# A helical minibinder against the Ada metal-binding domain

The target is a bacterial Ada DNA repair metal-binding domain-containing protein, and the sequence here may be just one domain of it.

Target sequence: MIQHSEIERLALYSKLKNAEILFAGNQKLRIYGRLNCTSGKRMLKKNRVFFRNEAEALALQYRPCGHCMKSAYLKWKNATT

Starting binder, 65 residues: PDRAFMIADLALEDPNEKHVEVAIDMILDLLAGMSKKYWLRVIDILSQNPKRMKKYIKRIKKRPN

The predicted pose of the binder on its target:
């Protein structure tokens, strides 16, 4: 998990280009979603984190965003109930 | 495509023009050979700051796709 506030900008661009970051999340809410999620665009930089893949986010107990990942959210919800 | 869009969003808030130039080059590489809708989406993102991004928007519009 990479914190947006702690990573150098050129390193962030490089990781995005090389597909080393595929998901973003909110560490305060513990929600992860697609990189292009419109709801995530209003997120404060201090709360934004990046994940290599969905498995990393799930292992850290983040849940899928109910807006941009509705199918994954429903699957996650059913698995936890 | 999501990665290119995320790089574009980050470039909008990046005050360092040298970093923005690197970001634009990476976007162009990522979108190479992709459909026009992805290029237009990047242009739409950059148009949130059209004064600063004007030269980059022009460069993207000159792409053969």
């Amino acid at each position: 998990m990479i914190q947006h506030s702690e990573i150098e900008r050129l390193a962030l661009y490089s990781k995005l280009k090389n597909a080393e970051i595929l998901f973003a999340g909110n560490q305060k809410l513990r929600i992860y979603g697609r990189l292009n999620c419109t709801s995530g665009k209003r997120m404060l930089k201090k709360n934004r984190v990046f994940f290599r893949n969905e498995a990393e986010a799930l292992a850290l107990q983040y849940r899928p965003c109910g807006h941009c990942m509705k199918s994954a959210y429903l699957k996650w919800k059913n698995a936890t109930t | 495509p999501d990665r290119a869009f995320m790089i574009a969003d980050l470039a909008l808030e990046d005050p360092n023009e040298k970093h923005v130039e690197v970001a634009i080059d990476m976007i162009l590489d990522l979108l190479a050979g992709m459909s026009k809708k992805y290029w237009l989406r990047v242009i739409d993102i950059l148009s949130q700051n059209p004064k600063r991004m004007k030269k980059y928007i022009k460069r993207i519009k000159k792409r053969p796709n």

The site centres on a target helix carrying Arg9, Leu12, Tyr13, Leu16 and Lys17. Target Leu35 and Phe50 extend its hydrophobic surface, and Arg34, Asn36 and Lys41 add a polar, positively charged rim. The starting binder lays its first helix across this surface, while its second helix runs along target Leu10, Tyr13, Ser14 and Lys17.

Every structure and binding outcome described here is computed, with nothing measured at the bench. Each mutant is made from the running best, initially the starting binder, and all changes are in the binder.

## Around target Arg9 and Tyr13

With Leu10→Phe and Asp14→Asn, the binder is predicted to bind far more weakly. Binder Leu10 normally rests against target Leu12 and Tyr13, its backbone hydrogen-bonded to target Arg9, while binder Asp14 forms a salt bridge with that arginine and a hydrogen bond with the tyrosine. The mutant cannot be placed reliably on the target. Extra bulk and a missing charge are both plausible causes.

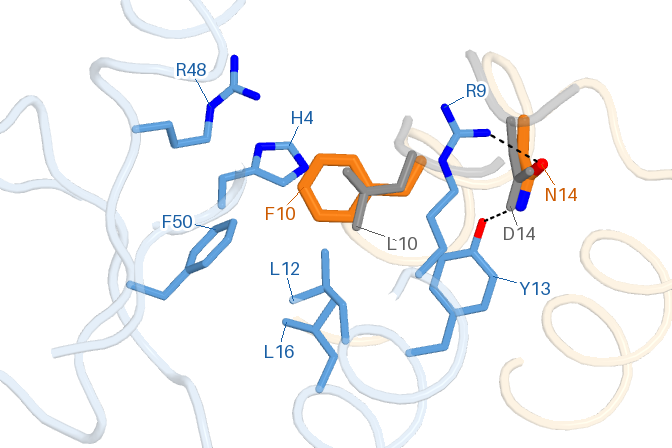
Leu10→Phe and Asp14→Asn near target Arg9, Leu12 and Tyr13, with old side chains gray, new ones orange and target residues blue. Only one of the repeated predictions is pictured each time, with dashes for its possible hydrogen bonds; only those that persist from model to model count as bonds in the text.

Asp2→Leu, Ala11→Glu and Glu13→Asp together give much weaker predicted binding, again without a dependable binding mode. Leucine cannot reproduce the salt bridge from binder Asp2 to target Arg34 or its hydrogen bond to target Asn36. Binder Ala11 and Glu13 only graze target Tyr13 and Arg9, respectively, although a glutamate might crowd the space that alanine occupies.

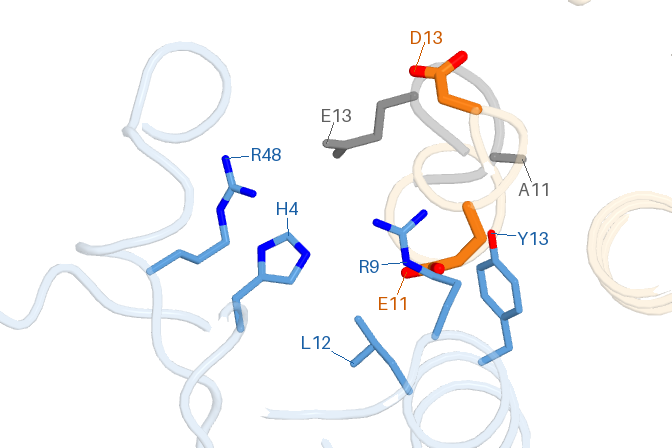
Ala11→Glu and Glu13→Asp, superimposed on the earlier design's pose, near target Arg9, Leu12 and Tyr13.

The mutant carrying Asp14→Thr and Met26→Ile is predicted to bind about as tightly as the running best, and is not kept. Threonine gives up the salt bridge but hydrogen-bonds to target Arg9 and Tyr13 and leans on the arginine, which may compensate. Isoleucine retains methionine's contacts with target Tyr13 and Lys17 but misses Ser14. Elsewhere, target Asn36 trades its contacts with binder Asp2 for packing against binder Phe5.

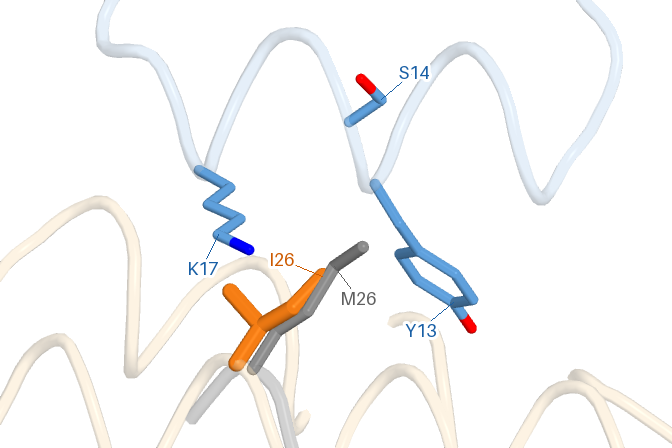
Met26→Ile beside target Tyr13, Ser14 and Lys17.

Pairing Leu10→Phe with Glu13→Leu weakens predicted binding. The ring reaches further than leucine, adding target His4, Leu16 and Phe50, but the backbone hydrogen bond to target Arg9 disappears, as does the bond from binder Arg3 to the backbone of target Leu16. Binder Leu13 finds no lasting partner. The ring may lever the helix out of register, so that wider contact comes with a poorer fit.

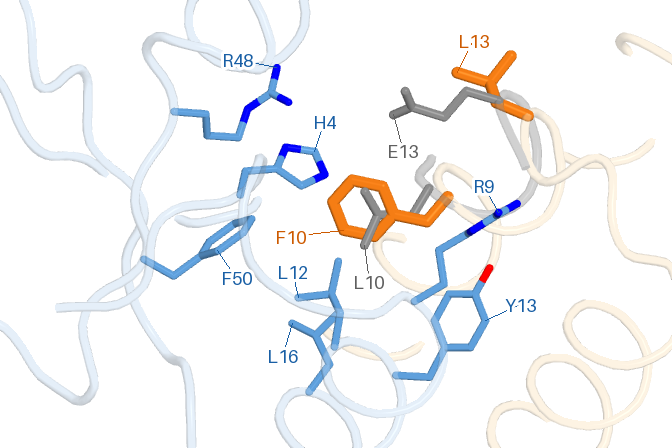
Leu10→Phe and Glu13→Leu among target His4, Arg9, Leu12, Tyr13, Leu16 and Phe50.

## The hydrophobic patch and its rim

Met6→Phe with Met26→Ile is predicted to bind more tightly, and becomes the running best. Phenylalanine sits against the same target residues as methionine, Leu16, Leu35 and Phe50, and a rigid ring plausibly fills this greasy patch better than a flexible chain. Binder Ile26 again meets target Tyr13 and Lys17, while binder Asp29 and Leu30 stop packing against that lysine. The earlier neutral result with Ile26 points toward Phe6 as the cause, but neither change is tested alone.

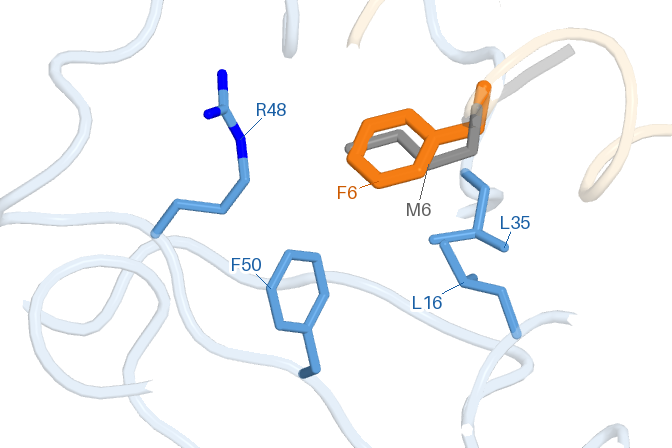
Met6→Phe beside target Leu16, Leu35, Arg48 and Phe50.

Asp2→Tyr, His19→Phe and Val22→Trp yield a mutant expected to bind more weakly. Tyrosine lies against target Arg34 and Asn36 without aspartate's salt bridge or hydrogen bond. Both new rings on the second helix keep target Leu10 and add target Tyr13, with phenylalanine also reaching Arg9 and tryptophan Ser14. Meanwhile, binder Leu10 loses its backbone bond to target Arg9. The extra packing apparently fails to repay the lost polar interactions.

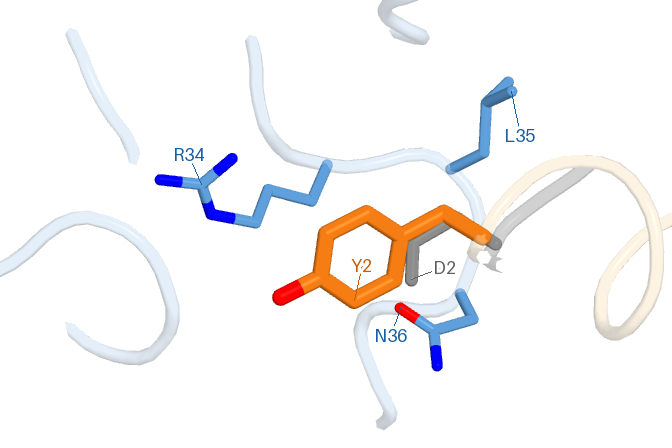
Asp2→Tyr beside target Arg34, Leu35 and Asn36.

After Arg3→Tyr and His19→Asn, predicted binding is far weaker. Binder Arg3 lies along target Leu16 and Ala19 and hydrogen-bonds to the backbone of Leu16 and Lys17, a natural job for arginine where a helix ends and exposes its carbonyls. Tyrosine instead lies against target Leu22 and Leu35, and the neighbouring binder Asp2 loses its salt bridge. Asparagine keeps histidine's contact with target Leu10 and adds Arg9, so suspicion falls mainly on the tyrosine.

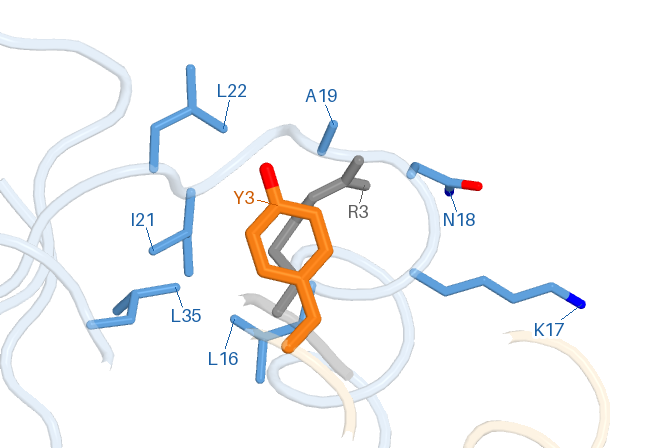
Arg3→Tyr among target Leu16, Lys17, Ala19, Leu22 and Leu35.

Combining Asp2→Glu with Arg3→Tyr gives weaker predicted binding. Tyrosine contacts target Ala19, Leu22 and Leu35, again without the backbone bonds. Glutamate preserves the charge but merely rests against target Asn36, losing the hydrogen bond there and the salt bridge to target Arg34. Either its added length or its new neighbour could spoil the geometry.

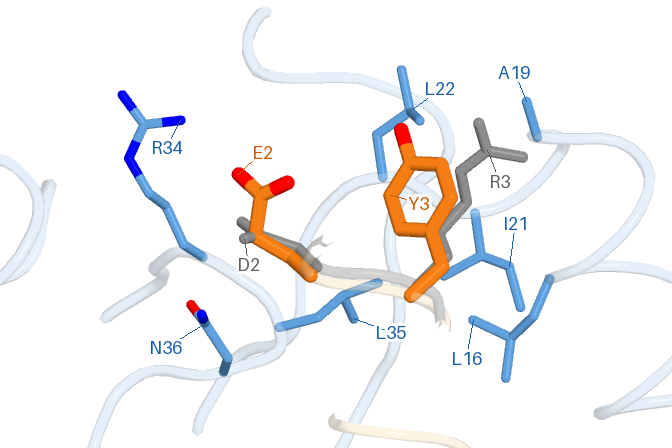
Arg3→Tyr and Asp2→Glu near target Ala19, Leu22, Arg34, Leu35 and Asn36.

## Along the target helix

The Leu10→Met and Ile26→Leu mutant is predicted to bind more weakly. Both replacements keep their partners: target Arg9, Leu12 and Tyr13 for methionine, and target Tyr13 and Lys17 for leucine. The second helix even gains some packing. However, binder Arg3 loses its bond to the target Lys17 backbone and binder Asp14 its bond to target Tyr13, suggesting that modest differences in shape can disturb polar contacts nearby.

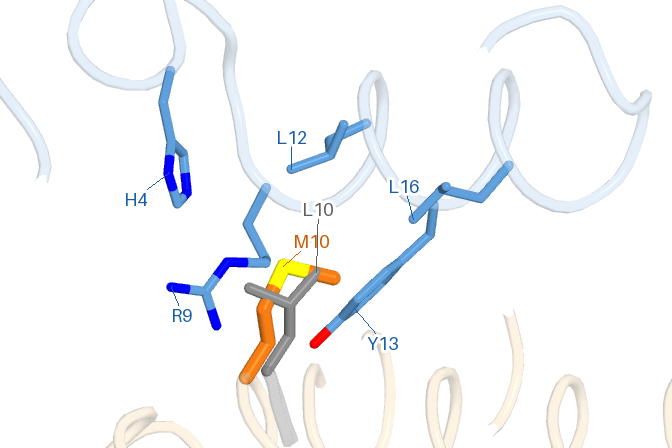
Leu10→Met among target His4, Arg9, Leu12, Tyr13 and Leu16.

With Pro1→Met and His19→Asn, predicted binding tightens, and both changes pass into the running best. Neither proline nor methionine engages the target consistently, and asparagine sits against target Leu10 just as histidine does. These contacts do not explain the gain.

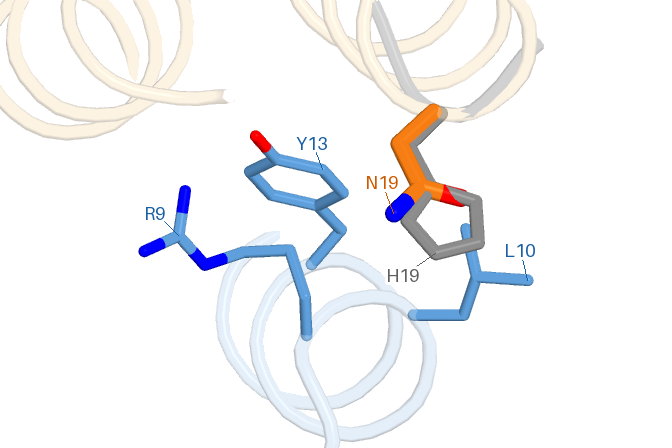
His19→Asn beside target Arg9, Leu10 and Tyr13.

Leu10→Phe, Val22→Glu and Asp29→Glu make a mutant predicted to bind much more weakly. Once more the ring reaches target His4 while the backbone bond to target Arg9 is lost. Binder Glu22 puts a charge against target Leu10, where valine offers a hydrophobic match, which may add to the penalty. Either acid at binder position 29 forms a salt bridge with target Lys17, making that change a less likely cause.

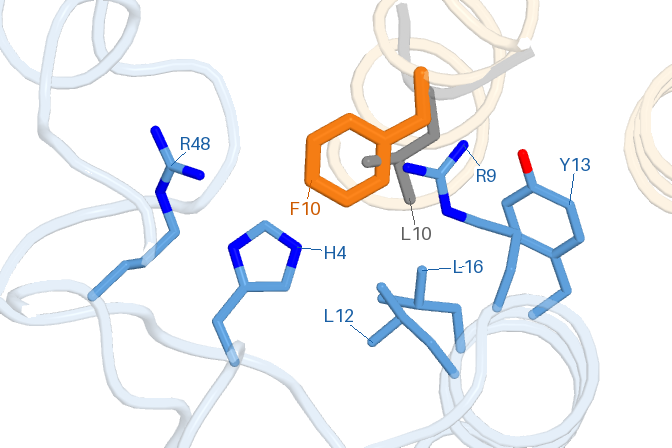
Leu10→Phe among target His4, Arg9, Leu12 and Tyr13.

## The binder's amino-terminal end

Asp2→Glu and Arg3→Tyr, now made in the background containing Met1 and Asn19, give far weaker predicted binding. In the running best, binder Asp2 hydrogen-bonds to target Asn36, though without a steady salt bridge, and binder Arg3 holds the backbone of target Leu16 and Lys17. This time no trustworthy arrangement of the complex emerges, so contacts cannot tell us why the same pair costs more here.

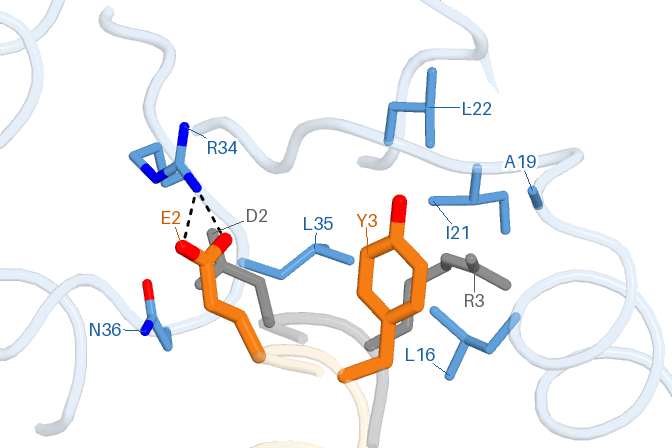
Arg3→Tyr and Asp2→Glu near target Leu16, Ala19, Arg34 and Asn36.

Asp2→Thr with Ile26→Val leaves predicted binding essentially unchanged, so the running best stands. Threonine lacks the hydrogen bond to target Asn36 but nestles against it and Leu35. Valine keeps target Lys17 while falling short of Tyr13, and binder Asn19 picks up target Arg9. An acid at binder position 2 therefore seems dispensable, at least in this combination.

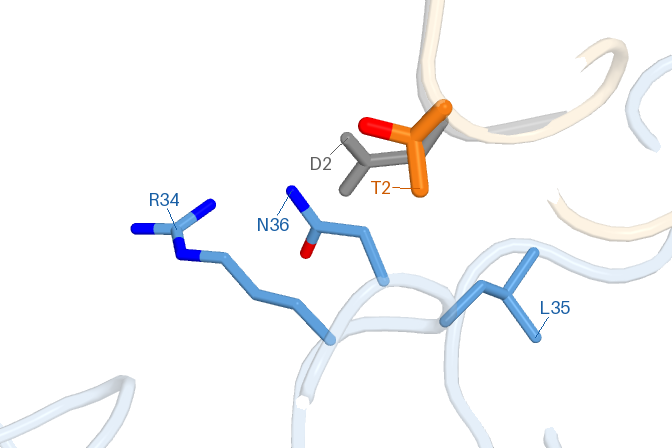
Asp2→Thr beside target Arg34, Leu35 and Asn36.

## The binder's second and third helices

The Asp25→Asn and Leu40→Tyr mutant is expected to bind about as tightly as the running best, and is not carried forward. Neither position has a persistent contact with the target before or after, which fits the outcome.

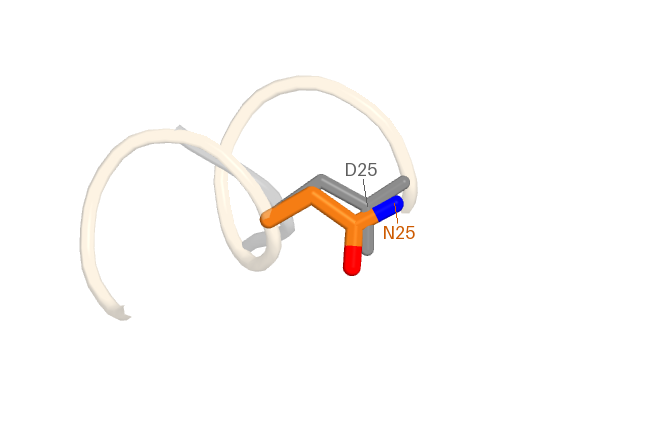
Asp25→Asn, with no target residue near enough to draw.

## The first helix and its neighbours

Phe5→Leu, Ile7→Ala and Val22→Ala sharply weaken predicted binding. Binder Ile7 normally covers target Tyr13 and Leu16, and binder Val22 meets target Leu10; the alanines only skim these surfaces. Binder Asp14 also loses its bond to target Tyr13, and binder Asn19 slips from target Leu10 to Arg9. Binder Leu5 makes firmer contact with target Asn36 than phenylalanine does, but this probably cannot offset the hollowed-out hydrophobic face.

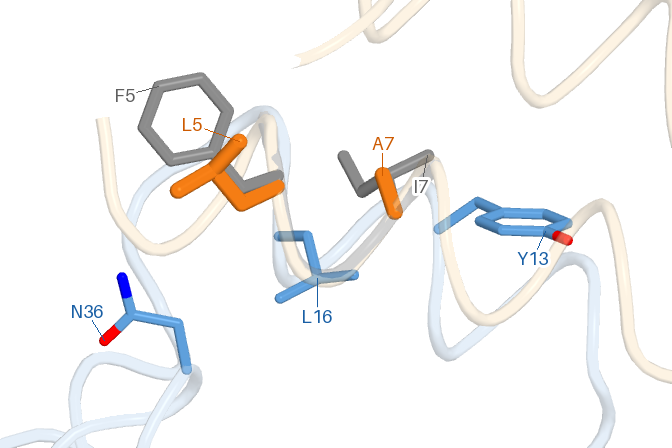
Ile7→Ala and Phe5→Leu near target Tyr13, Leu16 and Asn36.

With Arg3→Leu and Leu10→Ile, the binder is predicted to bind far more weakly, and its position on the target becomes uncertain. A leucine side chain cannot donate arginine's hydrogen bonds to the target backbone. Isoleucine branches close to the main chain and may fit less well against target Arg9, Leu12 and Tyr13. Either change could be responsible.

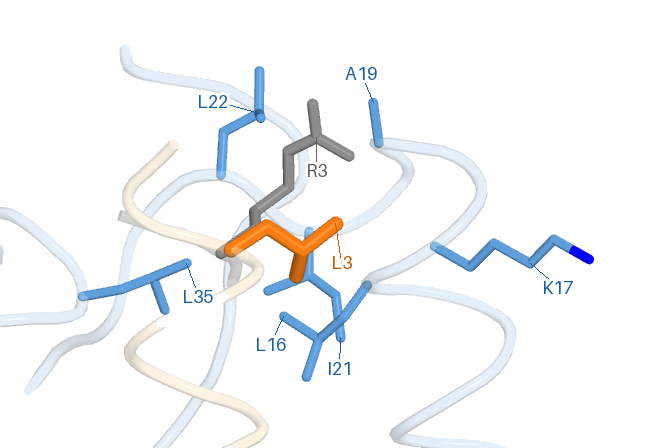
Arg3→Leu, superimposed on the earlier design's pose, near target Leu16, Lys17, Ala19 and Leu22.

For Asp2→Leu with Ala23→Lys, the prediction is much weaker binding, with no well-defined complex. Leucine removes the group that hydrogen-bonds to target Asn36, and lysine puts a long, charged chain where alanine fits against target Tyr13. Both mutants with leucine at binder position 2 fare badly, although each carries other changes.

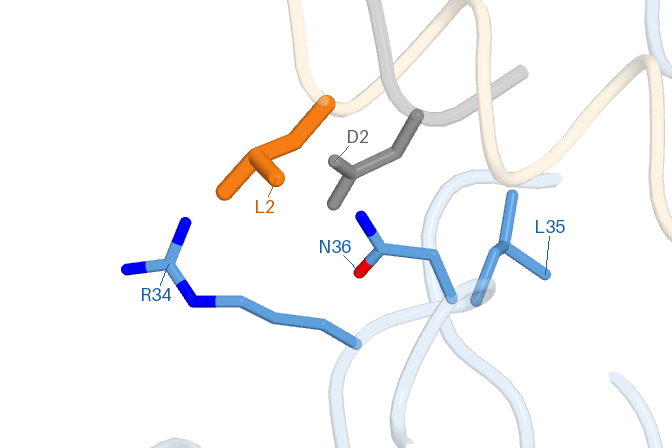
Asp2→Leu, superimposed on the earlier design's pose, near target Arg34, Leu35 and Asn36.

Asp9→Ile and Asp14→Glu together are predicted to make the design bind more weakly. Binder position 9 only brushes target Lys41 in either form. Glutamate keeps the salt bridge to target Arg9 and the hydrogen bond to Tyr13, and adds packing against the arginine. The contacts offer no clear explanation, though losing a negative charge near a basic rim or lengthening a side chain might carry a cost.

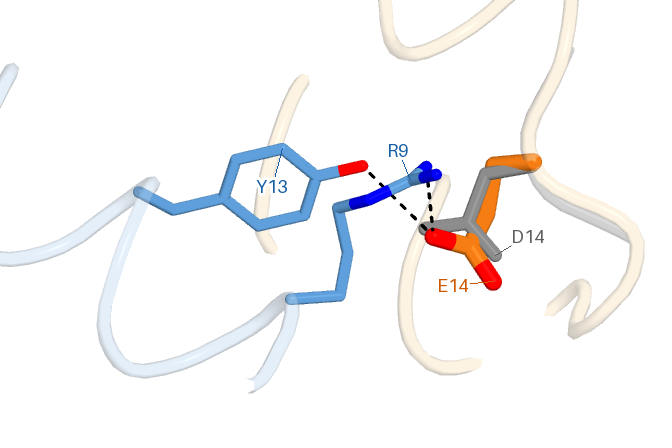
Asp14→Glu beside target Arg9 and Tyr13.

## The binder beyond its contact face

The mutant with Ala4→Val, Gln48→Lys and Asn65→Gln is predicted to bind more tightly and takes over as the running best. None of these positions holds a stable contact with the target in either design. An indirect effect on the binder's fold is possible, but the contacts leave the gain unexplained.

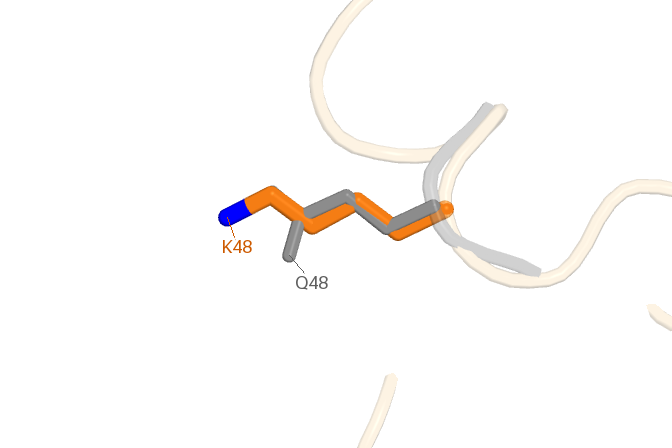
Gln48→Lys, with no target residue near enough to draw.

## What the site asks of a binder

That design is the best overall, and is predicted to bind far more tightly than the starting binder, with a well-defined modelled interface. It carries Pro1→Met, Ala4→Val, Met6→Phe, His19→Asn, Met26→Ile, Gln48→Lys and Asn65→Gln.

Final sequence: MDRVFFIADLALEDPNEKNVEVAIDIILDLLAGMSKKYWLRVIDILSKNPKRMKKYIKRIKKRPQ

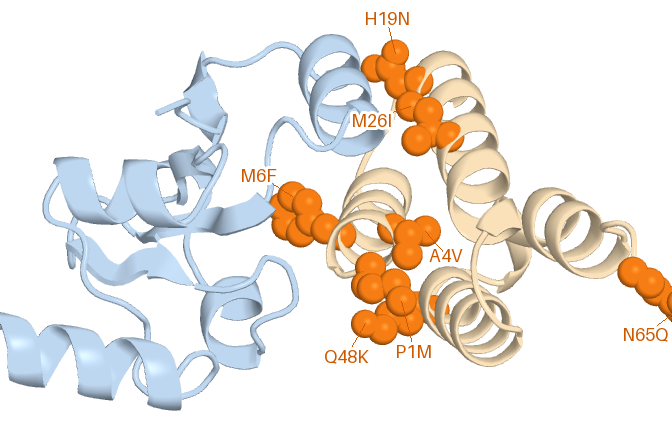
The whole final complex, with the target pale blue, the binder pale orange and side chains that differ from the start as orange spheres.

The predictions favor a closely fitted hydrophobic stripe on the binder's first helix: Phe6 against target Leu16, Leu35 and Phe50, Ile7 over target Tyr13 and Leu16, and Leu10 against target Arg9, Leu12 and Tyr13. The second helix supports it with modest nonpolar side chains, Val22 on target Leu10, Ala23 on target Tyr13, and Ile26 between that tyrosine and target Lys17.

They also favor polar anchors at both ends of the stripe. Binder Arg3 hydrogen-bonds to the backbone at the end of the target helix, and every mutant replacing it is predicted to bind more weakly. Binder position 14 suits a short side chain that bonds to target Arg9 and Tyr13, and position 2 a small polar one beside target Arg34 and Asn36. Aspartate serves at both, and threonine appears tolerated. In the final model, binder Asp9 and Glu13 add salt bridges to target Lys41 and Arg9, respectively.

Because the changes always come in combination, the cautions are inferences. The predictions argue against phenylalanine, methionine or isoleucine at binder position 10, against leucine, tyrosine or glutamate at position 2, against trimming positions 7 and 22 to alanine, and against charges at positions 22 and 23. Above all, they favor filling the hydrophobic surface in a way that leaves the hydrogen bonds at its ends intact.